Reading the Interface Between a Nanobody and a Bacterial Phage-like Protein

The surface this nanobody covers on its target, a bacterial phage-like protein, is mostly helical, mixing hydrophobic side chains with asparagines and extending onto a loop and the C-terminal tail.

The target sequence is MEISLNNKTYVMPKVKTRMLRKAIEINEHINFNNLKTKDLDGLVDFVVELYGNKFSRDDFYDGLDADKLIETLNNSINGIVGTMSNKLHEFPNN

The starting nanobody is EVQLVESGGGLVQAGGSLRLSCVASGITGGLNFVAWYRQPPGNERDWVATIYGGLTSYADSVKGRFTVSRDNAKNTLYLQMNSLEPEDTATYYCWDLRRMRWGQGTLVTVSS

Backbone model:
């Protein structure tokens, strides 16, 4: 997974359990049908941390074309979902 | 106890359609971080589609043919599969990533 901001490319590092925890926490509190600026900041901070803090919130807002926002958020979540996909059968379900 | 049960699988001709359902029981707060995965015979599980709050996303192999949706009044996740191809043959699983529960799967077989 990678993100490009003003022609700089950043590669997503190996996803750690902290990032899964944060994705769940955001999911519990955010209303995507009524997204406020504070909520968007929280999502952007999540992306910044997911990429190892190699760029700032301002770098994200200033460097990402607006029409790439939804794709970028989806790719960030997919980095977490993809990490889980080949381990699904290892979780107890009883 | 949280349980997920898939249904709607079966045998279908190439070009056909199926709608899969995944009913969740024992939950509160709805299905808000959920995904469909599939396991083709003899292969690893592949991601198909995700709902993350108001965001939906799809694997490239199913974009334009599959639609994920949910009805949180019924605690049910859906996968509408159109224009099915033999390569879509797999056991399909729903997974709730927030609750770390997965269903036991429903088999889809697409014949030519």
């Amino acid at each position: 997974m990678e993100i490009s901001l003003n022609n700089k490319t950043y590669v997503m590092p190996k996803v750690k359990t902290r990032m899964l925890r944060k994705a769940i926490e955001i999911n519990e509190h955010i209303n995507f049908n009524n997204l406020k600026t504070k909520d968007l900041d929280g999502l952007v901070d999540f992306v910044v941390e997911l990429y190892g803090n190699k760029f700032s919130r301002d770098d994200f807002y200033d460097g990402l074309d607006a029409d790439k926002l939804i794709e970028t958020l989806n790719n960030s979540i997919n980095g977490i979902v993809g990490t889980m996909s080949n381990k699904l059968h290892e979780f107890p379900n009883n | 106890e949280v349980q997920l049960v898939e249904s709607g699988g079966g045998l279908v001709q190439a070009g056909g359609s199926l709608r899969l359902s995944c009913v969740a029981s024992g939950i509160t707060g709805g299905l808000n971080f959920v995904a469909w995965y599939r396991q083709p015979p003899g292969n690893e599980r592949d991601w198909v589609a995700t709902i993350y709050g108001g965001l939906t996303s799809y694997a490239d192999s199913v974009k334009g043919r599959f639609t994920v949706s949910r009805d949180n009044a019924k605690n049910t996740l859906y996968l509408q599969m159109n224009s099915l191809e033999p390569e879509d043959t797999a056991t399909y699983y729903c997974w709730d990533l927030r609750r770390m529960r997965w269903g036991q799967g429903t088999l889809v077989t697409v014949s030519s």

Numbering runs sequentially along each chain rather than following an antibody scheme. All structures and binding changes here are computational predictions, not observations. Each variant is made from the baseline, the best design so far, and compared with it.

What happens when the binder takes Phe33 to Pro in CDR1, Gly54 to Asp in CDR2 and Arg101 to Lys in CDR3? The result is a large predicted loss, with no reliable binding geometry. Phe33 rests against target Ala23, Ile24, Asn27, Ile77 and Val81, while the other two positions hardly reach the target, so the missing ring is the likeliest cause.

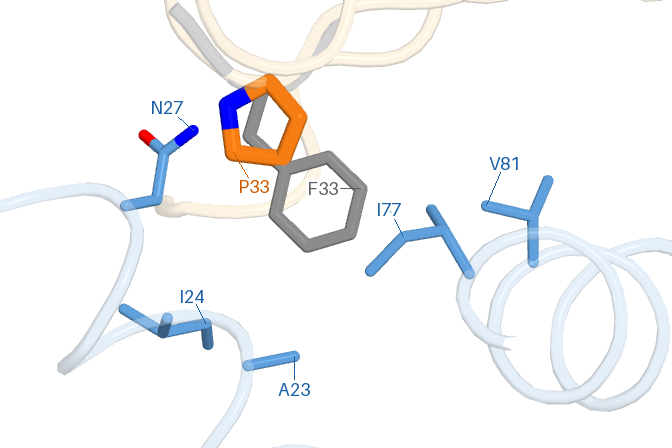
Phe33 to Pro beside target Ile24, Ile77 and Val81, with the old side chain gray, the new one orange and target residues blue. Only one of the repeated predictions is pictured each time, with dashes for its possible hydrogen bonds; the text counts only contacts that most of the models share.

What about Asn32 to His, Gly53 to Ile and Arg98 to Gln, one in each CDR? They are computed to be strongly unfavorable. Binder Asn32 hydrogen-bonds through its backbone to target Asn27, and Arg98 lies against target Ile24 and Glu28. Isoleucine may crowd the spot where Gly53 grazes target Phe32, but the variant's placement is too uncertain to tell.

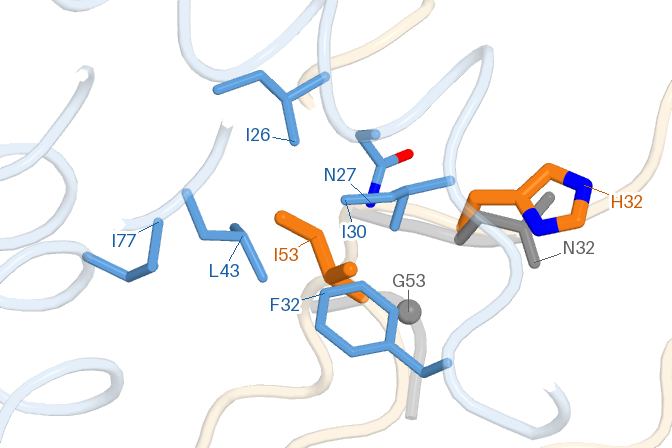
Gly53 to Ile and Asn32 to His near target Asn27, Ile30 and Phe32.

How does Gly54 to Asp fare with Leu97 to Trp in CDR3? The pair is predicted to be beneficial and becomes the baseline. Leucine reaches only target Met84, whereas tryptophan also covers Leu20, Val81 and Leu88, plausibly filling a broad hydrophobic patch. Asp54 also settles against target Phe32, so either mutation may contribute.

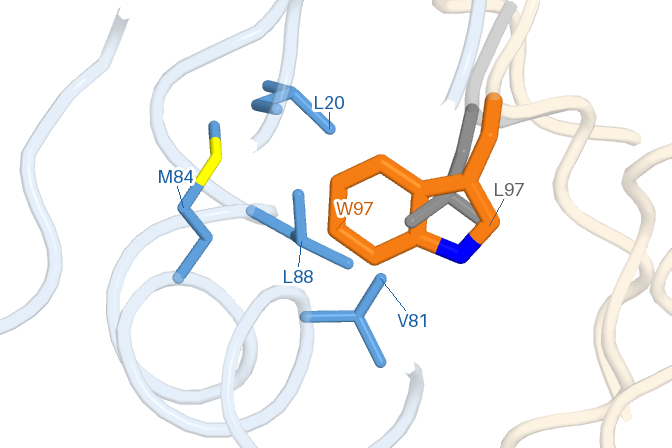
Leu97 to Trp among target Leu20, Val81, Met84 and Leu88.

What if CDR3 takes Trp95 to Phe and Trp97 to Phe? The change is predicted to be about neutral, and the baseline stays. Phe95 keeps target Leu88 but loses Phe91, while Phe97 keeps target Leu20, Val81 and Leu88 but loses Met84. Smaller rings apparently cover enough of this patch.

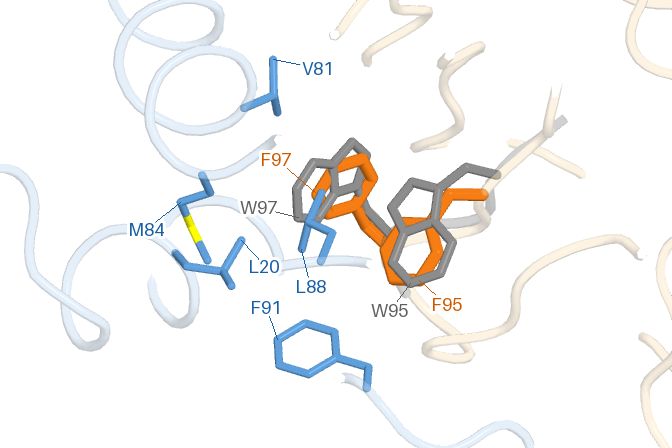
Trp95 to Phe and Trp97 to Phe near target Met84, Leu88 and Phe91.

What follows from Trp97 to Leu, Met100 to Gln and Arg101 to Ile, all in CDR3? A large loss is predicted, and no dependable complex emerges. Shrinking residue 97 probably uncovers the hydrophobic patch, and polar glutamine may suit target Phe91 less well than Met100 does.

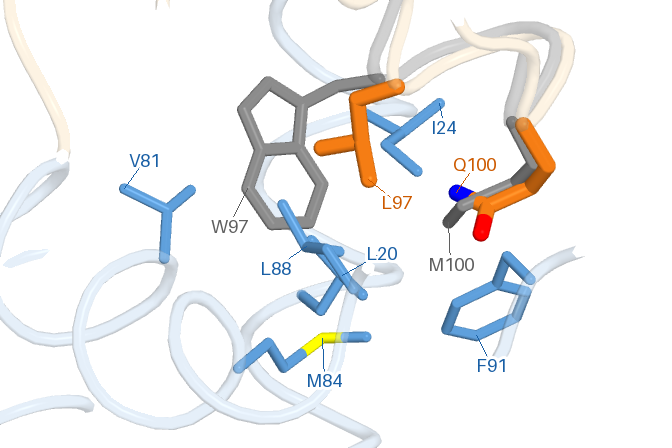
Trp97 to Leu and Met100 to Gln near target Leu20, Met84 and Phe91.

And Tyr52 to Phe and Leu55 to Gly in CDR2, with Trp97 to Leu? This variant is predicted to be highly deleterious. Its own contacts are uncertain, but phenylalanine lacks the hydroxyl that Tyr52 offers the target backbone at Ala23 and Asn27. Glycine, likewise, cannot replace Leu55 against target Phe32, Ile70 and Leu73.

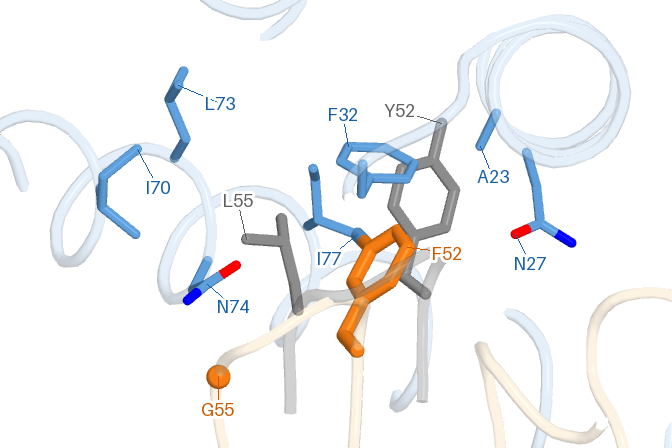
Tyr52 to Phe and Leu55 to Gly near target Ala23, Asn27, Phe32 and Ile70.

How do Phe33 to Leu, Ser57 to Thr in CDR2 and Trp97 to Tyr compare? They bring a large predicted loss and no trustworthy structure. Each looks conservative, yet together they alter two hydrophobic contacts around target Val81 and the serine that hydrogen-bonds to target Asn78. Small mismatches may add up.

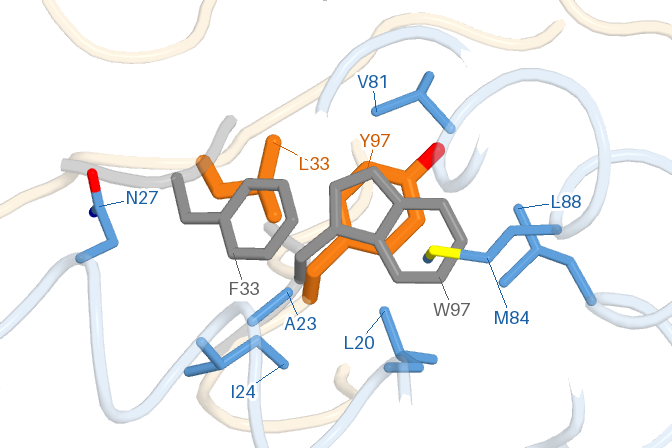
Trp97 to Tyr and Phe33 to Leu near target Ile24, Val81 and Met84.

What comes of Gly53 to Gln, Leu55 to Ile and Trp97 to Asp? The set is computed to be very unfavorable, and the binder finds no clear position. Aspartate is the natural suspect, since it puts a charge where tryptophan meets the target's nonpolar Leu20, Val81, Met84 and Leu88.

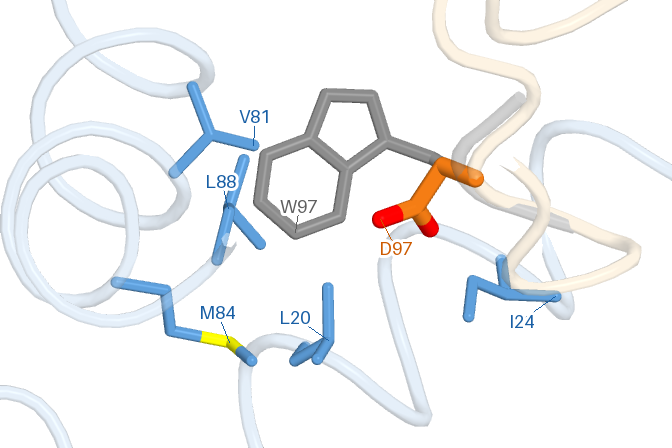
Trp97 to Asp among target Leu20, Val81, Met84 and Leu88.

Suppose Phe33 to Ile is paired with Thr50 to Tyr in CDR2? The predicted loss is large, with no reliable arrangement. Isoleucine may fit target Ile24, Ile77 and Val81 less well than a flat ring. Binder Thr50 has no consistent target contact, and there may be no room for tyrosine.

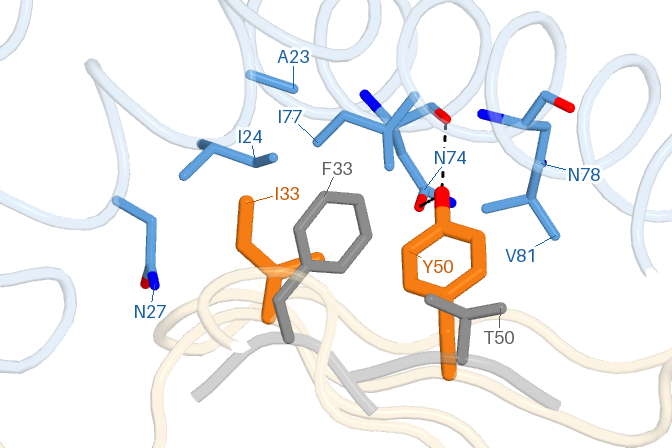
Phe33 to Ile and Thr50 to Tyr near target Ile24, Ile77 and Val81.

What do Asp54 to Gly, Leu55 to Ile and Met100 to Leu do? They are predicted to be deleterious. Gly54 only brushes target Phe32, Ile55 trades target Phe32 and Ile70 for Asn74, and Leu100 leaves target Phe91. Poorer coverage of the two phenylalanines plausibly explains the cost.

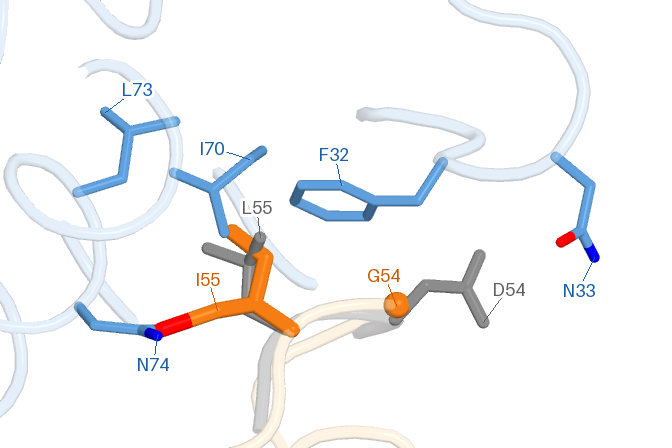
Leu55 to Ile and Asp54 to Gly near target Phe32, Ile70 and Leu73.

How does CDR2 respond to Asp54 to His and Leu55 to Asn? With a large predicted loss and no settled binding mode. Asparagine is close to leucine in size but polar, probably a poor partner for target Phe32, Ile70 and Leu73. Histidine's share cannot be separated out.

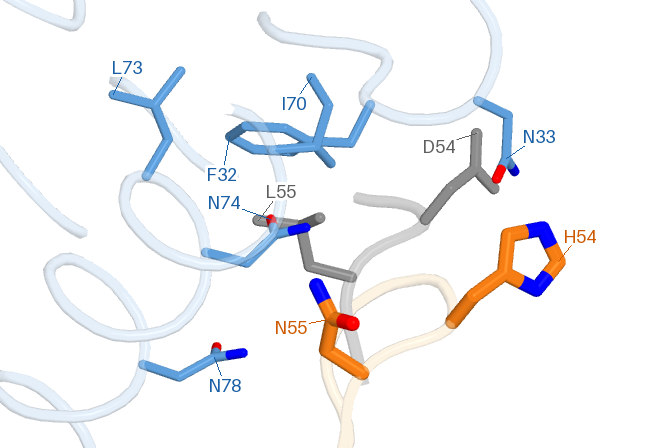
Leu55 to Asn and Asp54 to His near target Phe32, Ile70 and Leu73.

What about Tyr52 to Asn, Ser57 to Asn and Arg101 to Ser? These are computed to be strongly unfavorable, and the binder shifts. Asn52 hydrogen-bonds to the target backbone at Asn27 and Glu28 but lacks tyrosine's packing, while Asn57 leaves target Asn78 for Phe32. Binder Phe33 also loses target Ile77 and Val81, suggesting that new hydrogen bonds do not repay the lost burial.

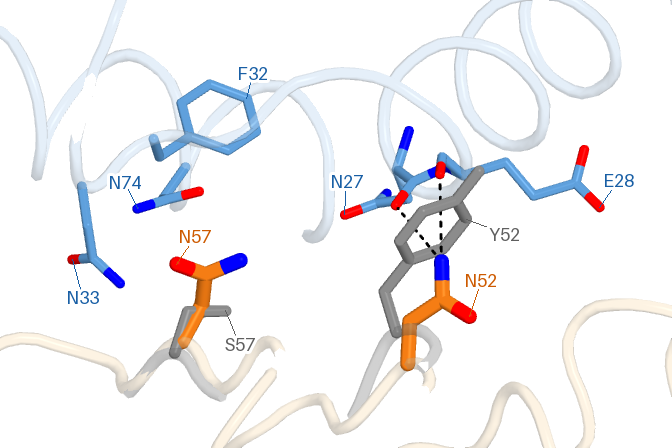
Tyr52 to Asn and Ser57 to Asn near target Asn27, Glu28 and Phe32.

What follows from Asn32 to Arg, Gly53 to Ala and Trp95 to Arg? There is a predicted gain, and all three enter the baseline. Arg32 keeps its backbone bond to target Asn27 and adds hydrogen bonds to the target backbone at Asn27 and Ile30, as suits a long donor side chain. Ala53 sets a methyl group against target Phe32. Arg95 gives up packing against target Leu88 and Phe91, so it may simply be tolerated.

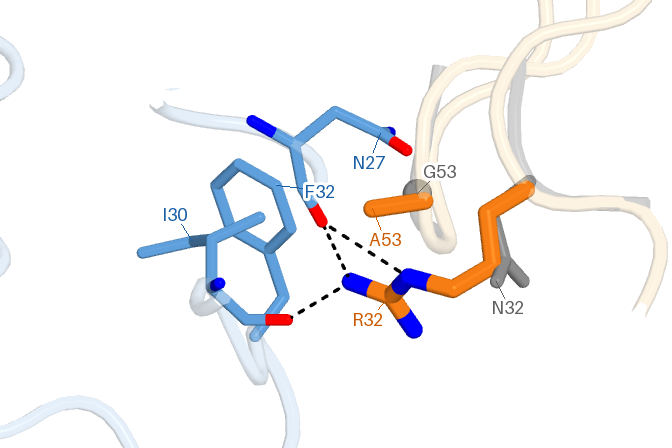
Asn32 to Arg and Gly53 to Ala near target Asn27, Ile30 and Phe32.

How do Phe33 to Tyr and Arg101 to Gly fare? They are predicted to be severely deleterious, leaving no credible complex. Phe33 now faces target Leu20, Ala23, Ile24, Ile77 and Val81, where a hydroxyl could be costly to bury. Arg101 merely skims the target's tail, though glycine might loosen CDR3.

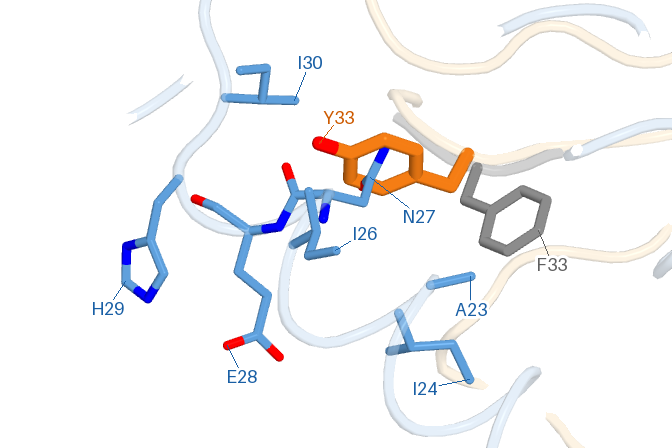
Phe33 to Tyr near target Ala23, Ile24 and Asn27.

And if Phe33 to Tyr comes with Asp54 to Leu instead? Again the predicted loss is large and the geometry uncertain. Asp54 only skirts the target loop in this baseline, so suspicion of the shared tyrosine grows, although it is not tested alone.

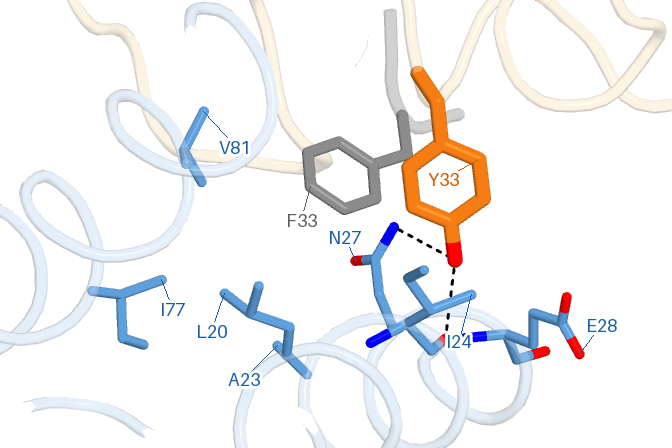
Phe33 to Tyr among target Leu20, Ile24, Ile77 and Val81.

What happens with Thr50 to Ser, Ser57 to Leu and Met100 to Arg? The combination is computed to be highly unfavorable and cannot be placed reliably. Leucine's side chain cannot keep the hydrogen bond to target Asn78, and arginine brings a charge to the contact with target Phe91. Either could be responsible.

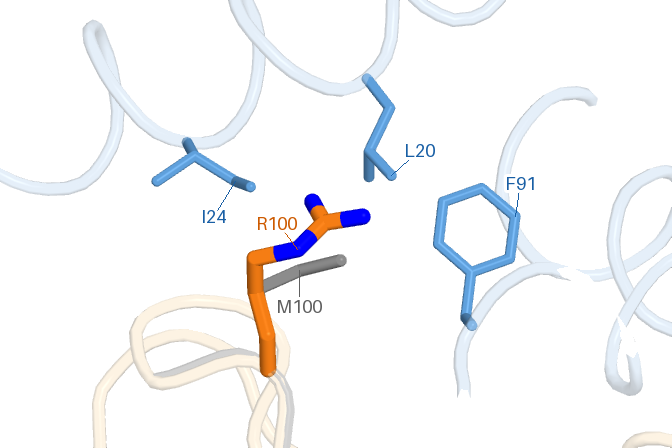
Met100 to Arg near target Leu20, Ile24 and Phe91.

What of Thr56 to His in CDR2 with Arg101 to Met? A large loss is predicted. His56 gains a backbone hydrogen bond to target Asn74, and residue 101 loses only a faint touch on the tail, so local contacts do not explain it. Indirect effects may matter, since binder Arg45, Trp97 and Trp102 lose contacts with target Leu88, Met84 and Phe91, respectively.

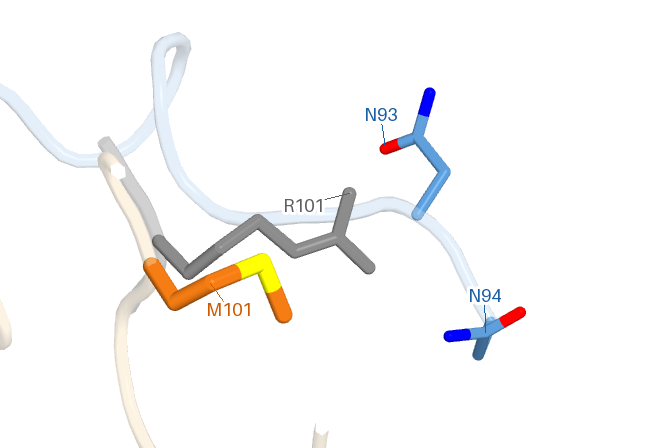
Arg101 to Met near target Asn93 and Asn94.

How does the binder take Tyr52 to Gly and Leu55 to Pro? The pair is predicted to be strongly deleterious, with no convincing binding mode. Glycine removes the ring lying against target Phe32 and Ile77, along with its hydrogen-bonding hydroxyl, and proline may distort CDR2 where leucine meets target Ile70.

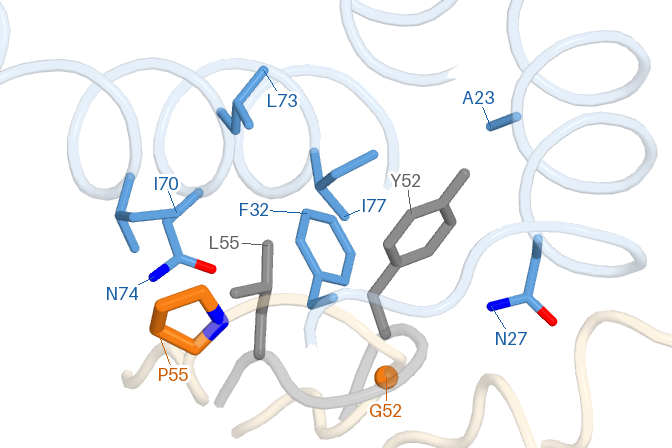
Tyr52 to Gly and Leu55 to Pro near target Asn27, Phe32, Ile70 and Ile77.

The best design overall carries Asn32 to Arg, Gly53 to Ala, Gly54 to Asp, Trp95 to Arg and Leu97 to Trp. It shows a predicted gain over the start and a confidently modelled interface.

Its sequence is EVQLVESGGGLVQAGGSLRLSCVASGITGGLRFVAWYRQPPGNERDWVATIYADLTSYADSVKGRFTVSRDNAKNTLYLQMNSLEPEDTATYYCRDWRRMRWGQGTLVTVSS

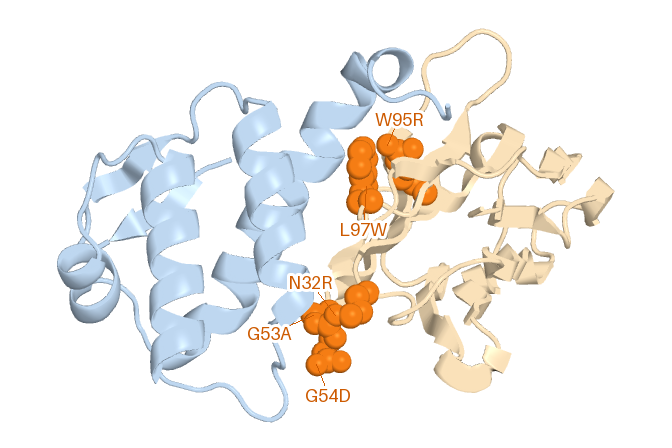
The final complex, with the target pale blue, the binder pale orange and side chains that differ from the start as orange spheres.

What, then, does this target want? Because the mutations come in groups, individual preferences are inferences. The predictions favor binder Phe33 against the hydrophobic helical surface, tryptophan or perhaps phenylalanine at 97 near target Leu20, and Met100 on target Phe91. Around target Asn27 and Phe32, they favor a long hydrogen-bond donor at binder position 32, tyrosine at 52, a small alanine at 53 and leucine at 55. Binder Ser57 supplies a small polar partner for target Asn78, while framework Tyr37, Arg45, Trp47 and Trp102, never varied, cover the target from Asn78 to the tail.

The predictions disfavor variants that replace Phe33, Tyr52 or Leu55, even conservatively, that put bulk at 53 or 57, or that bring charged or strongly polar side chains to the hydrophobic contacts at 97 and 100.